Target, CheW from Desulfurobacteriaceae: MNEKINEEMNIVGVEDLIGEIKEKEIQVIAFRLKDELVSVPIEQVVEITNNRDITPVPKAPSYVIGVMNLRGKIVPVINLKEHLGIKDEIPEDVYTKNKIVIVETPKGEVGIIVDEIVGSIKFLEGDVLPEPIGTIGIDVKYISGVVQLEGELLIILNIESIFNQEV

Starting minibinder, 86 residues: SYFEILKKEGLSIYDLQMAIIEIMAEQLEKYLSEEEKEKLAEKFREAFKNQDDQEFFFDTLKILQKASDGKDLSQEEVEYLKKKLQ

Predicted complex (target, then binder):
Amino acid sequence: MNEKINEEMNIVGVEDLIGEIKEKEIQVIAFRLKDELVSVPIEQVVEITNNRDITPVPKAPSYVIGVMNLRGKIVPVINLKEHLGIKDEIPEDVYTKNKIVIVETPKGEVGIIVDEIVGSIKFLEGDVLPEPIGTIGIDVKYISGVVQLEGELLIILNIESIFNQEV
Amino acid sequence: SYFEILKKEGLSIYDLQMAIIEIMAEQLEKYLSEEEKEKLAEKFREAFKNQDDQEFFFDTLKILQKASDGKDLSQEEVEYLKKKLQ
Repeated sequence: MNEKINEEMNIVGVEDLIGEIKEKEIQVIAFRLKDELVSVPIEQVVEITNNRDITPVPKAPSYVIGVMNLRGKIVPVINLKEHLGIKDEIPEDVYTKNKIVIVETPKGEVGIIVDEIVGSIKFLEGDVLPEPIGTIGIDVKYISGVVQLEGELLIILNIESIFNQEV
Repeated sequence: SYFEILKKEGLSIYDLQMAIIEIMAEQLEKYLSEEEKEKLAEKFREAFKNQDDQEFFFDTLKILQKASDGKDLSQEEVEYLKKKLQ
């Protein structure tokens, strides 16, 4: 009786210990928007590409750079700096010289114009903090959280909140 | 303001589609009938929504850019649009 119970507890205990030993890791793709370190969860990143031919859309809102043909897909290309409170001018050559992070949204694939690709960053879920109100000047609904890295803040975007629609 | 509304509700890809429809209504009046403009707008919307016919989408968008810049469309450009409505 006790040996049978102990073996069941050991089997359950090993599975619990595996879960306890391995804290959840989060992986993001990080990039620069001007001087800010910004990121998207890697599960939401479709592709990273550069120097794509972007076709402008007349009368589109200022945050819409244009559209591109990505292997037969029509992919909108967006500048997020306005929504993140980052004042910066869009280069005149953005339509041919660009760096783009393509993300999956509820409404399809969208490209984000970025200034630099930083790469993949991993951290523990417990390192993620809520954005302090008023620190970045961004509506907190666009941010999933922040991580303090060596001397700078990593911003994790909320893609679903950024790309929702009301019709 | 319109900008403040967009900021509160997030970025809207719907605004891309609405901008294109507005250009068609304003800039193609002298080339296409109202029925033709409605059909063109529908085809453009479906190309985006269904993620097909990208050649039509980008060719039409370039024609709309020219019209939005205040330039007259060529006969070939008008015939292209009309041919796609069949």

The starting design lay across a largely hydrophobic face of CheW. Binder helix 2 and the loop before it covered target Val57, Tyr63, Pro76 and Phe163. Helices 3 and 4 met the target loop from Thr55 to Pro58 and the strands carrying Val67 and Ile74.

All structures and binding outcomes here were computed, and none was measured. Each round mutated the parent, meaning the best binder up to that point.

## Round 1: positions 11 and 14

Leu11→Ile/Tyr14→Phe altered a loop leucine lying against target Tyr63, Ile78, Leu80, His83, Ile162 and Phe163, and a helix 2 tyrosine touching target Gln165. No real change in binding was predicted, and the parent stayed. Ile11 lost Leu80 but formed a backbone hydrogen bond with Ile162, while Phe14 had no steady partner. The Gln165 contact was probably worth little.

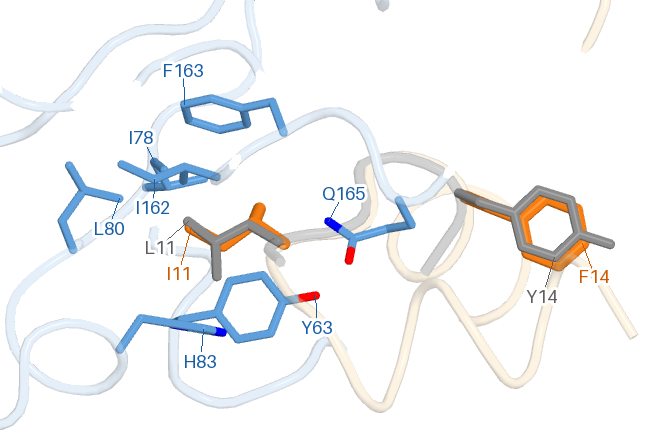
Leu11→Ile/Tyr14→Phe near target Tyr63, His83, Phe163 and Gln165, with old side chains gray, new ones orange and target residues blue. Each close-up shows one of several predicted models, with close polar atoms joined by dashes; the description keeps to bonds found in a majority of the models.

## Round 2: positions 3 and 26

In Phe3→Leu/Glu26→Phe, the helix 1 phenylalanine had no steady target contact, while the helix 2 glutamate formed a salt bridge with target Lys59. The variant was predicted to perform on par with the parent and was not kept. Neither new residue engaged CheW steadily. The salt bridge seemed dispensable, as exposed ion pairs often are.

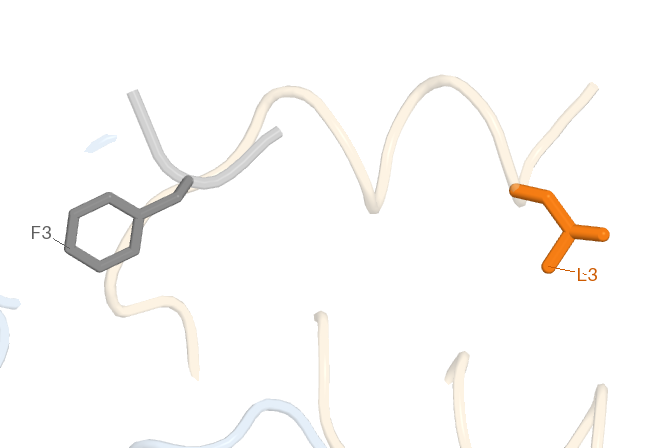
Phe3→Leu, with the old binder laid onto the new pose and no target residue near enough to draw.

## Round 3: positions 6 and 57

Leu6→Ser/Phe57→Met replaced a helix 1 leucine that grazed target His83 and a helix 4 ring resting on target Ile74. Predicted affinity trailed the parent's, and the pair was dropped. The variant could not be placed reliably. Flexible methionine may have covered Ile74 less well, or serine may have loosened helix 1.

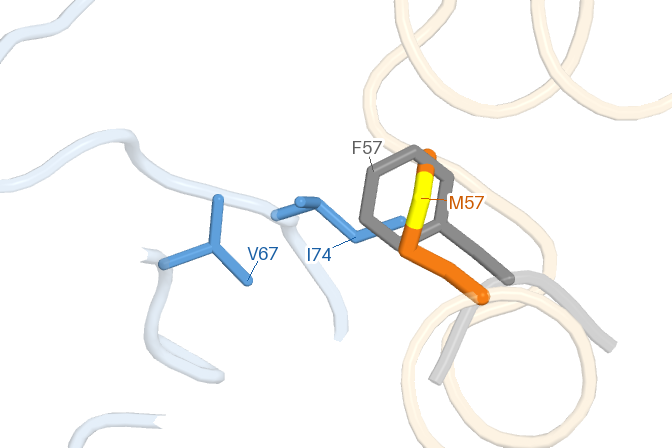
Phe57→Met beside target Val67 and Ile74.

## Round 4: positions 61 and 65

Leu61→Val/Gln65→Lys changed two helix 4 residues, the first against target Thr55 and Val57, the second against Pro56 and Pro58. The variant was classed as lowering predicted affinity and was set aside. Its pose was uncertain. Valine may have been too short to reach the target loop, though the lysine could also have been responsible.

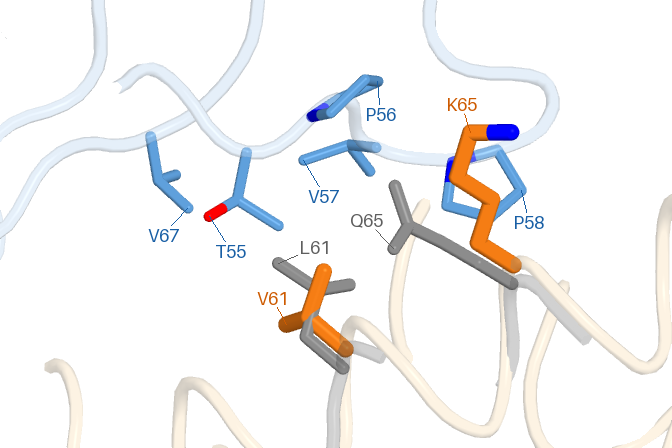
Leu61→Val/Gln65→Lys along target Thr55 to Pro58.

## Round 5: positions 13 and 58

The binder was changed by Ile13→Glu/Phe58→His. Ile13 in helix 2 had touched target Lys107, and Phe58 in helix 4 had sat among target Thr55, Val67, Met68, Asn69 and Ile74. Impaired binding was predicted, so the parent remained. No dependable pose emerged. Both mutations made hydrophobic contact residues polar, which probably made them costlier to bury.

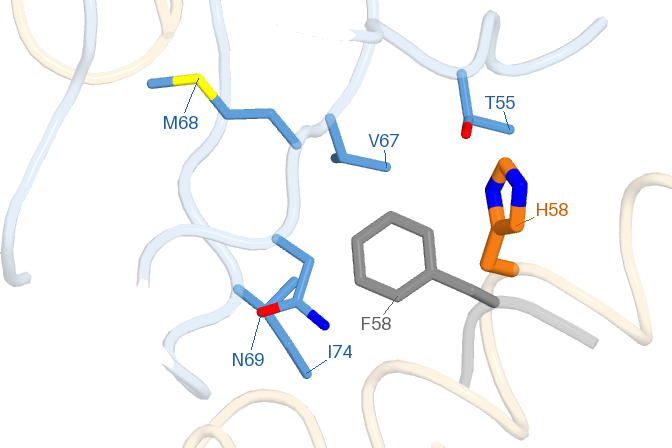
Phe58→His near target Thr55, Val67 and Ile74, with the variant laid onto the earlier pose.

## Round 6: positions 12 and 14

Ser12→His/Tyr14→Ile replaced a loop serine with a backbone hydrogen bond to target Tyr63, and the tyrosine beside target Gln165. Modelled binding resembled that of the parent, which was retained. His12 lost the hydrogen bond and leaned on Gln165, while Ile14 made no lasting contact. As in round 1, position 14 looked tolerant.

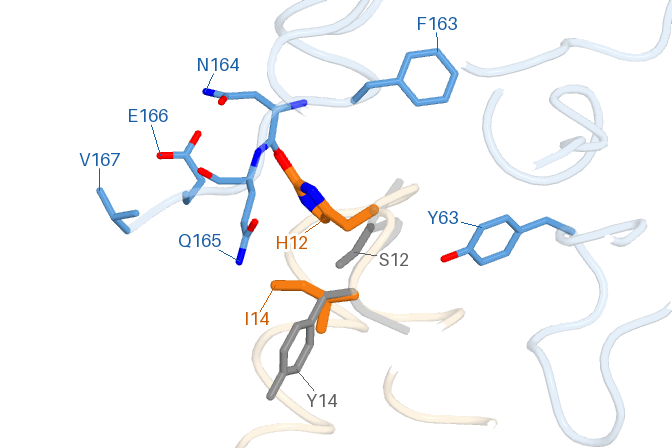
Ser12→His/Tyr14→Ile near target Tyr63 and Phe163 to Val167.

## Round 7: positions 47 and 61

Ala47→His/Leu61→Tyr enlarged a helix 3 alanine that brushed target Ile74 and the leucine on target Thr55 and Val57. The prediction was a far worse binder, and it was discarded. Without a reliable pose, crowding is only an inference: either ring might have pushed the binder away from CheW.

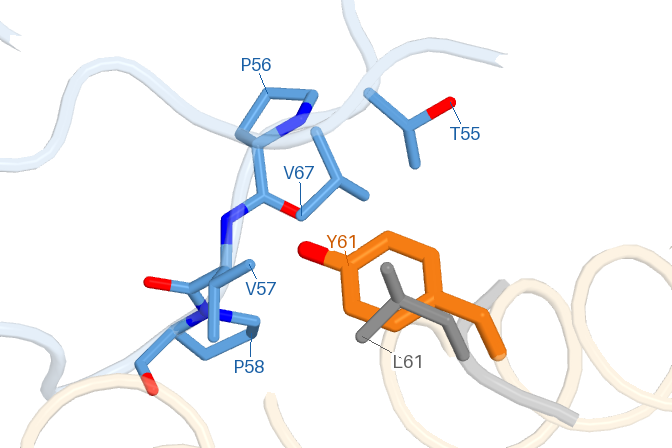
Leu61→Tyr near target Thr55 to Pro58 and Val67, with the variant laid onto the earlier pose.

## Round 8: positions 11 and 61

Leu11→Phe/Leu61→Asn exchanged the leucine near target Tyr63 and Phe163 and the one on target Thr55 and Val57. The variant was predicted to perform far below the parent and was not kept. It had no well-defined placement. Asparagine may have been too polar to lie against Val57, or phenylalanine too bulky for the loop's niche.

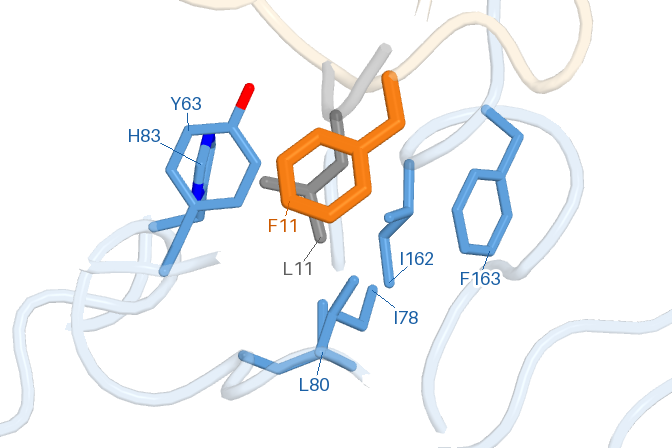
Leu11→Phe among target Tyr63, Ile78, His83 and Phe163.

## Round 9: positions 9 and 58

Glu9→Ala/Phe58→Leu altered a helix 1 glutamate that skimmed target Lys141 and the ring between target Thr55, Val67 and Ile74. Computed affinity fell far short of the parent's, and the pair was dropped. The pose was again unreliable. Phe58 had much the larger footprint, suggesting that leucine, although hydrophobic, could not replace its broad, flat surface.

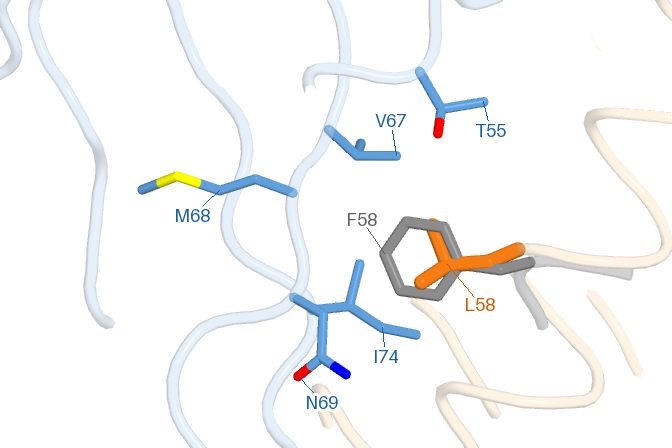
Phe58→Leu beside target Thr55, Val67 to Asn69 and Ile74.

## Round 10: positions 16 and 54

In Leu16→Ile/Gln54→Ile, the helix 2 leucine had contacted target Val57, Val67 and Pro76, and the helix 4 glutamine had lain on target Gly72 and Ile74. The variant was classed as greatly enhancing predicted affinity and became the parent.

Ile16 kept Val57 and Pro76 and traded Val67 for Val64. Ile54 kept the glutamine's partners but offered them a nonpolar side chain. Elsewhere, binder Glu22 reached target Lys59. Better hydrophobic matching was the likely cause, though neither mutation was tested alone.

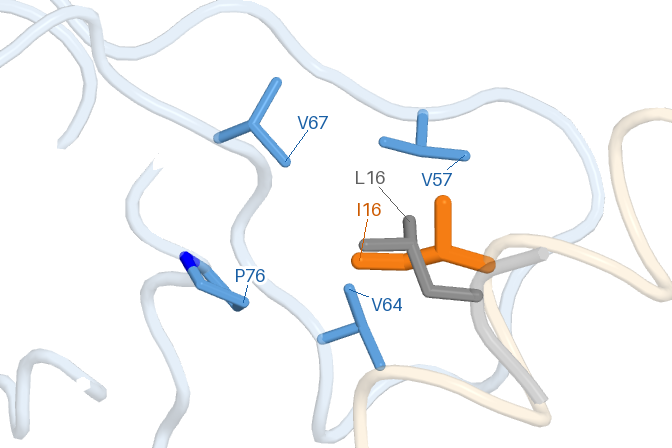
Leu16→Ile among target Val57, Val64, Val67 and Pro76.

## Round 11: positions 7 and 8

The binder was changed by Lys7→Gln/Lys8→Ile. Both helix 1 lysines had lightly touched target Glu166, and Lys7 also Val167. Weaker binding was predicted, and the parent stayed. Gln7 grazed target His83 and Tyr142, and Ile8 grazed Lys141 and Tyr142. These faint contacts explained little, although losing positive charge near an acidic target may have mattered.

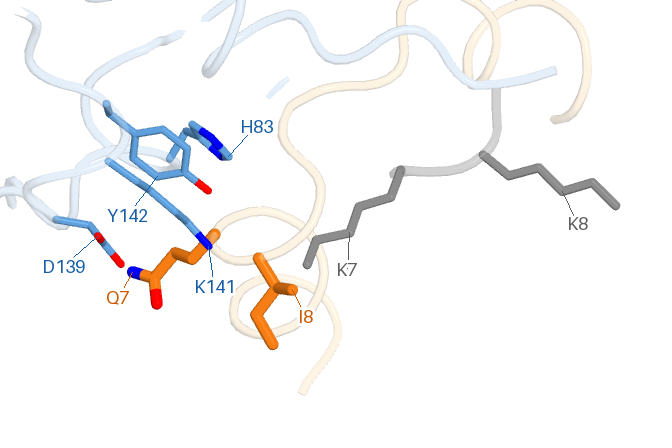
Lys7→Gln/Lys8→Ile near target His83, Lys141 and Tyr142, with the old binder laid onto the new pose.

## Round 12: positions 58 and 61

Phe58→Leu/Leu61→Tyr removed the ring on target Val67 and Ile74 and added one a helical turn later, where leucine had met target Thr55 and Val57. Predicted binding trailed the parent's by a wide margin, and the variant was discarded. No credible pose was found. The result echoed rounds 7 and 9, and suggested that a ring at 61 could not stand in for one at 58.

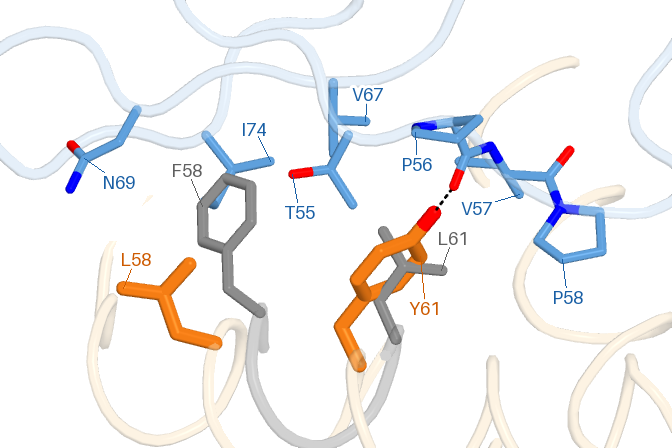
Phe58→Leu/Leu61→Tyr near target Thr55, Val57, Val67 and Ile74.

## Round 13: positions 11 and 61

Leu11→Asn/Leu61→Ile changed the loop leucine, which by now touched target Tyr63 and His83 and made a backbone hydrogen bond to Tyr63, and the leucine on target Thr55 and Val57. This gave a better predicted binder, and both mutations were carried forward.

Asn11 moved to target Lys107, binder Ser12 settled against Tyr63, and Ile61 kept only Thr55. The contacts did not clearly explain the gain. Asparagine may have suited the loop's shape, while isoleucine preserved the size and nonpolar character of leucine, a combination that valine, asparagine and tyrosine lacked at 61.

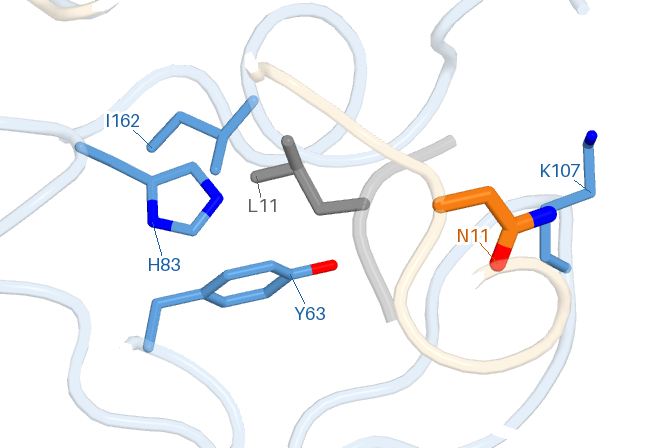
Leu11→Asn near target Tyr63, His83, Lys107 and Ile162.

## Round 14: positions 62 and 65

Lys62→Gln/Gln65→His altered helix 4 where the lysine brushed target Thr55 and the glutamine rested on target Pro58. The variant was predicted to perform worse than the parent and was set aside. Both new residues kept those partners, so the cause was unclear. As in round 4, a loss accompanied replacement of Gln65, hinting that glutamine suited this spot.

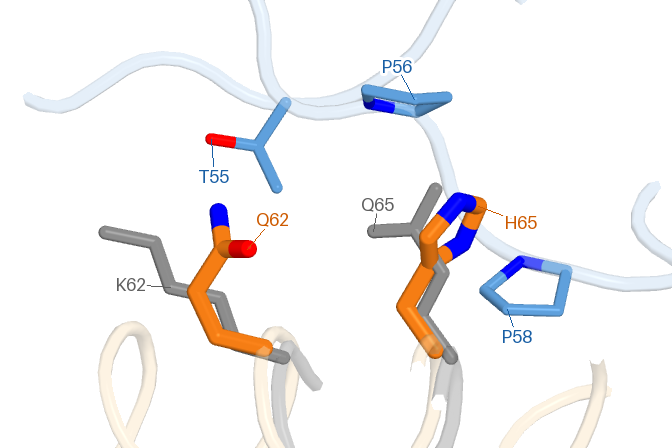
Lys62→Gln/Gln65→His beside target Thr55, Pro56 and Pro58.

## Round 15: positions 20 and 22

Ile20→Arg/Glu22→Ser replaced two helix 2 residues, an isoleucine on target Val57 and a glutamate only just reaching target Lys59. Expected affinity lay far below the parent's, and the pair was dropped. The variant could not be positioned with confidence. A long, charged arginine facing hydrophobic Val57 was the likelier problem.

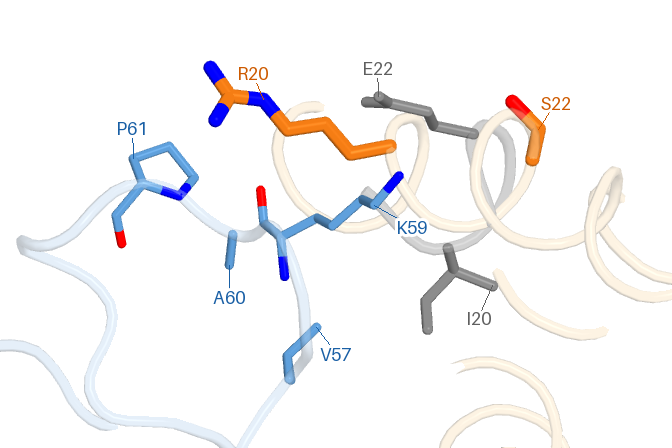
Ile20→Arg/Glu22→Ser near target Val57 and Lys59 to Pro61, with the variant laid onto the earlier pose.

## Round 16: positions 10 and 51

Gly10→Ala/Gln51→Lys changed two loop residues. The glycine had skimmed target Tyr63, His83 and Gln165, and the glutamine had touched target Ile74 and hydrogen-bonded to its backbone. The variant was classed as enhancing predicted affinity and became the parent.

The pose shifted. Ala10 made a backbone hydrogen bond to Tyr63 as binder Ser12 lost its own, and Lys51 had no steady partner. Binder Ile13 and Ile16 now reached target Phe163, and Ile20 reached Val64. This reseating of helix 2 probably outweighed the lost contacts, but either mutation could have caused it.

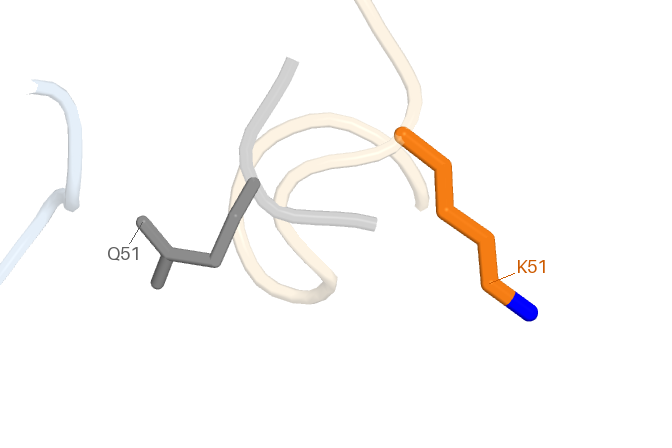
Gln51→Lys, with the old binder laid onto the new pose and no target residue within drawing range.

## Round 17: positions 10 and 16

The binder was changed by Ala10→Leu/Ile16→Phe. Ala10 had supplied the backbone bond to target Tyr63, and Ile16 had nestled among target Tyr63, Pro76, Ile78 and Phe163. A large impairment was predicted, and the parent stayed. Leu10 lost the bond and touched target Val167, while Phe16 kept the old partners and added Val110. The extra bulk may have strained the fit despite the added contact.

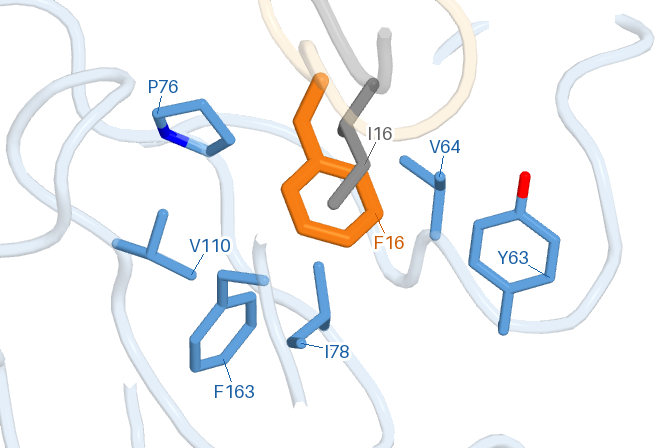
Ile16→Phe among target Tyr63, Pro76, Ile78, Val110 and Phe163.

## Final design

The best design came from round 16 and carried Gly10→Ala/Leu11→Asn/Leu16→Ile/Gln51→Lys/Gln54→Ile/Leu61→Ile. It was predicted to bind far better than the starting design, with a confidently modelled interface.

Final sequence: SYFEILKKEANSIYDIQMAIIEIMAEQLEKYLSEEEKEKLAEKFREAFKNKDDIEFFFDTIKILQKASDGKDLSQEEVEYLKKKLQ

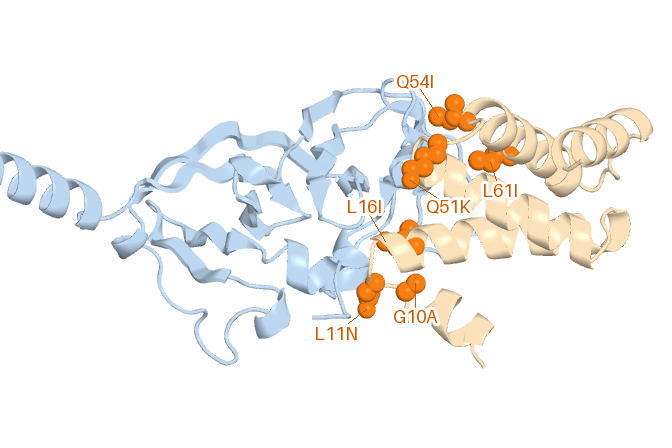
The whole final complex, with CheW pale blue, the binder pale orange and side chains that differ from the start as orange spheres.

## What CheW wants from a binder

The predictions favored two hydrophobic contact strips, although paired mutations leave each position's share uncertain. On binder helix 2, Ile13, Ile16 and Ile20 covered the target surface formed by Val57, Val64, Pro76, Ile78, Val110 and Phe163. Medium aliphatic side chains suited this strip, with a small residue at 10 bonding through its backbone to target Tyr63.

On helix 4, the favored set was isoleucine at 54 and phenylalanine at 57 and 58, gathered around target Ile74 and Val67 and supported by Phe48 from helix 3. Position 61 did best with isoleucine or leucine against target Thr55. Binder Gln27 and Gln65 added hydrogen bonds to the target backbone at Pro58 and Pro56, respectively. Positions 3, 12, 14 and 26 appeared tolerant, and 11 did not need to be hydrophobic.

The predictions argued against charge at 13 or 20, losing the phenylalanine at 57 or 58, smaller, polar or aromatic residues at 61, and added bulk at 10 and 16 together. Well-fitted nonpolar side chains appeared to count for more than exposed salt bridges or sheer size.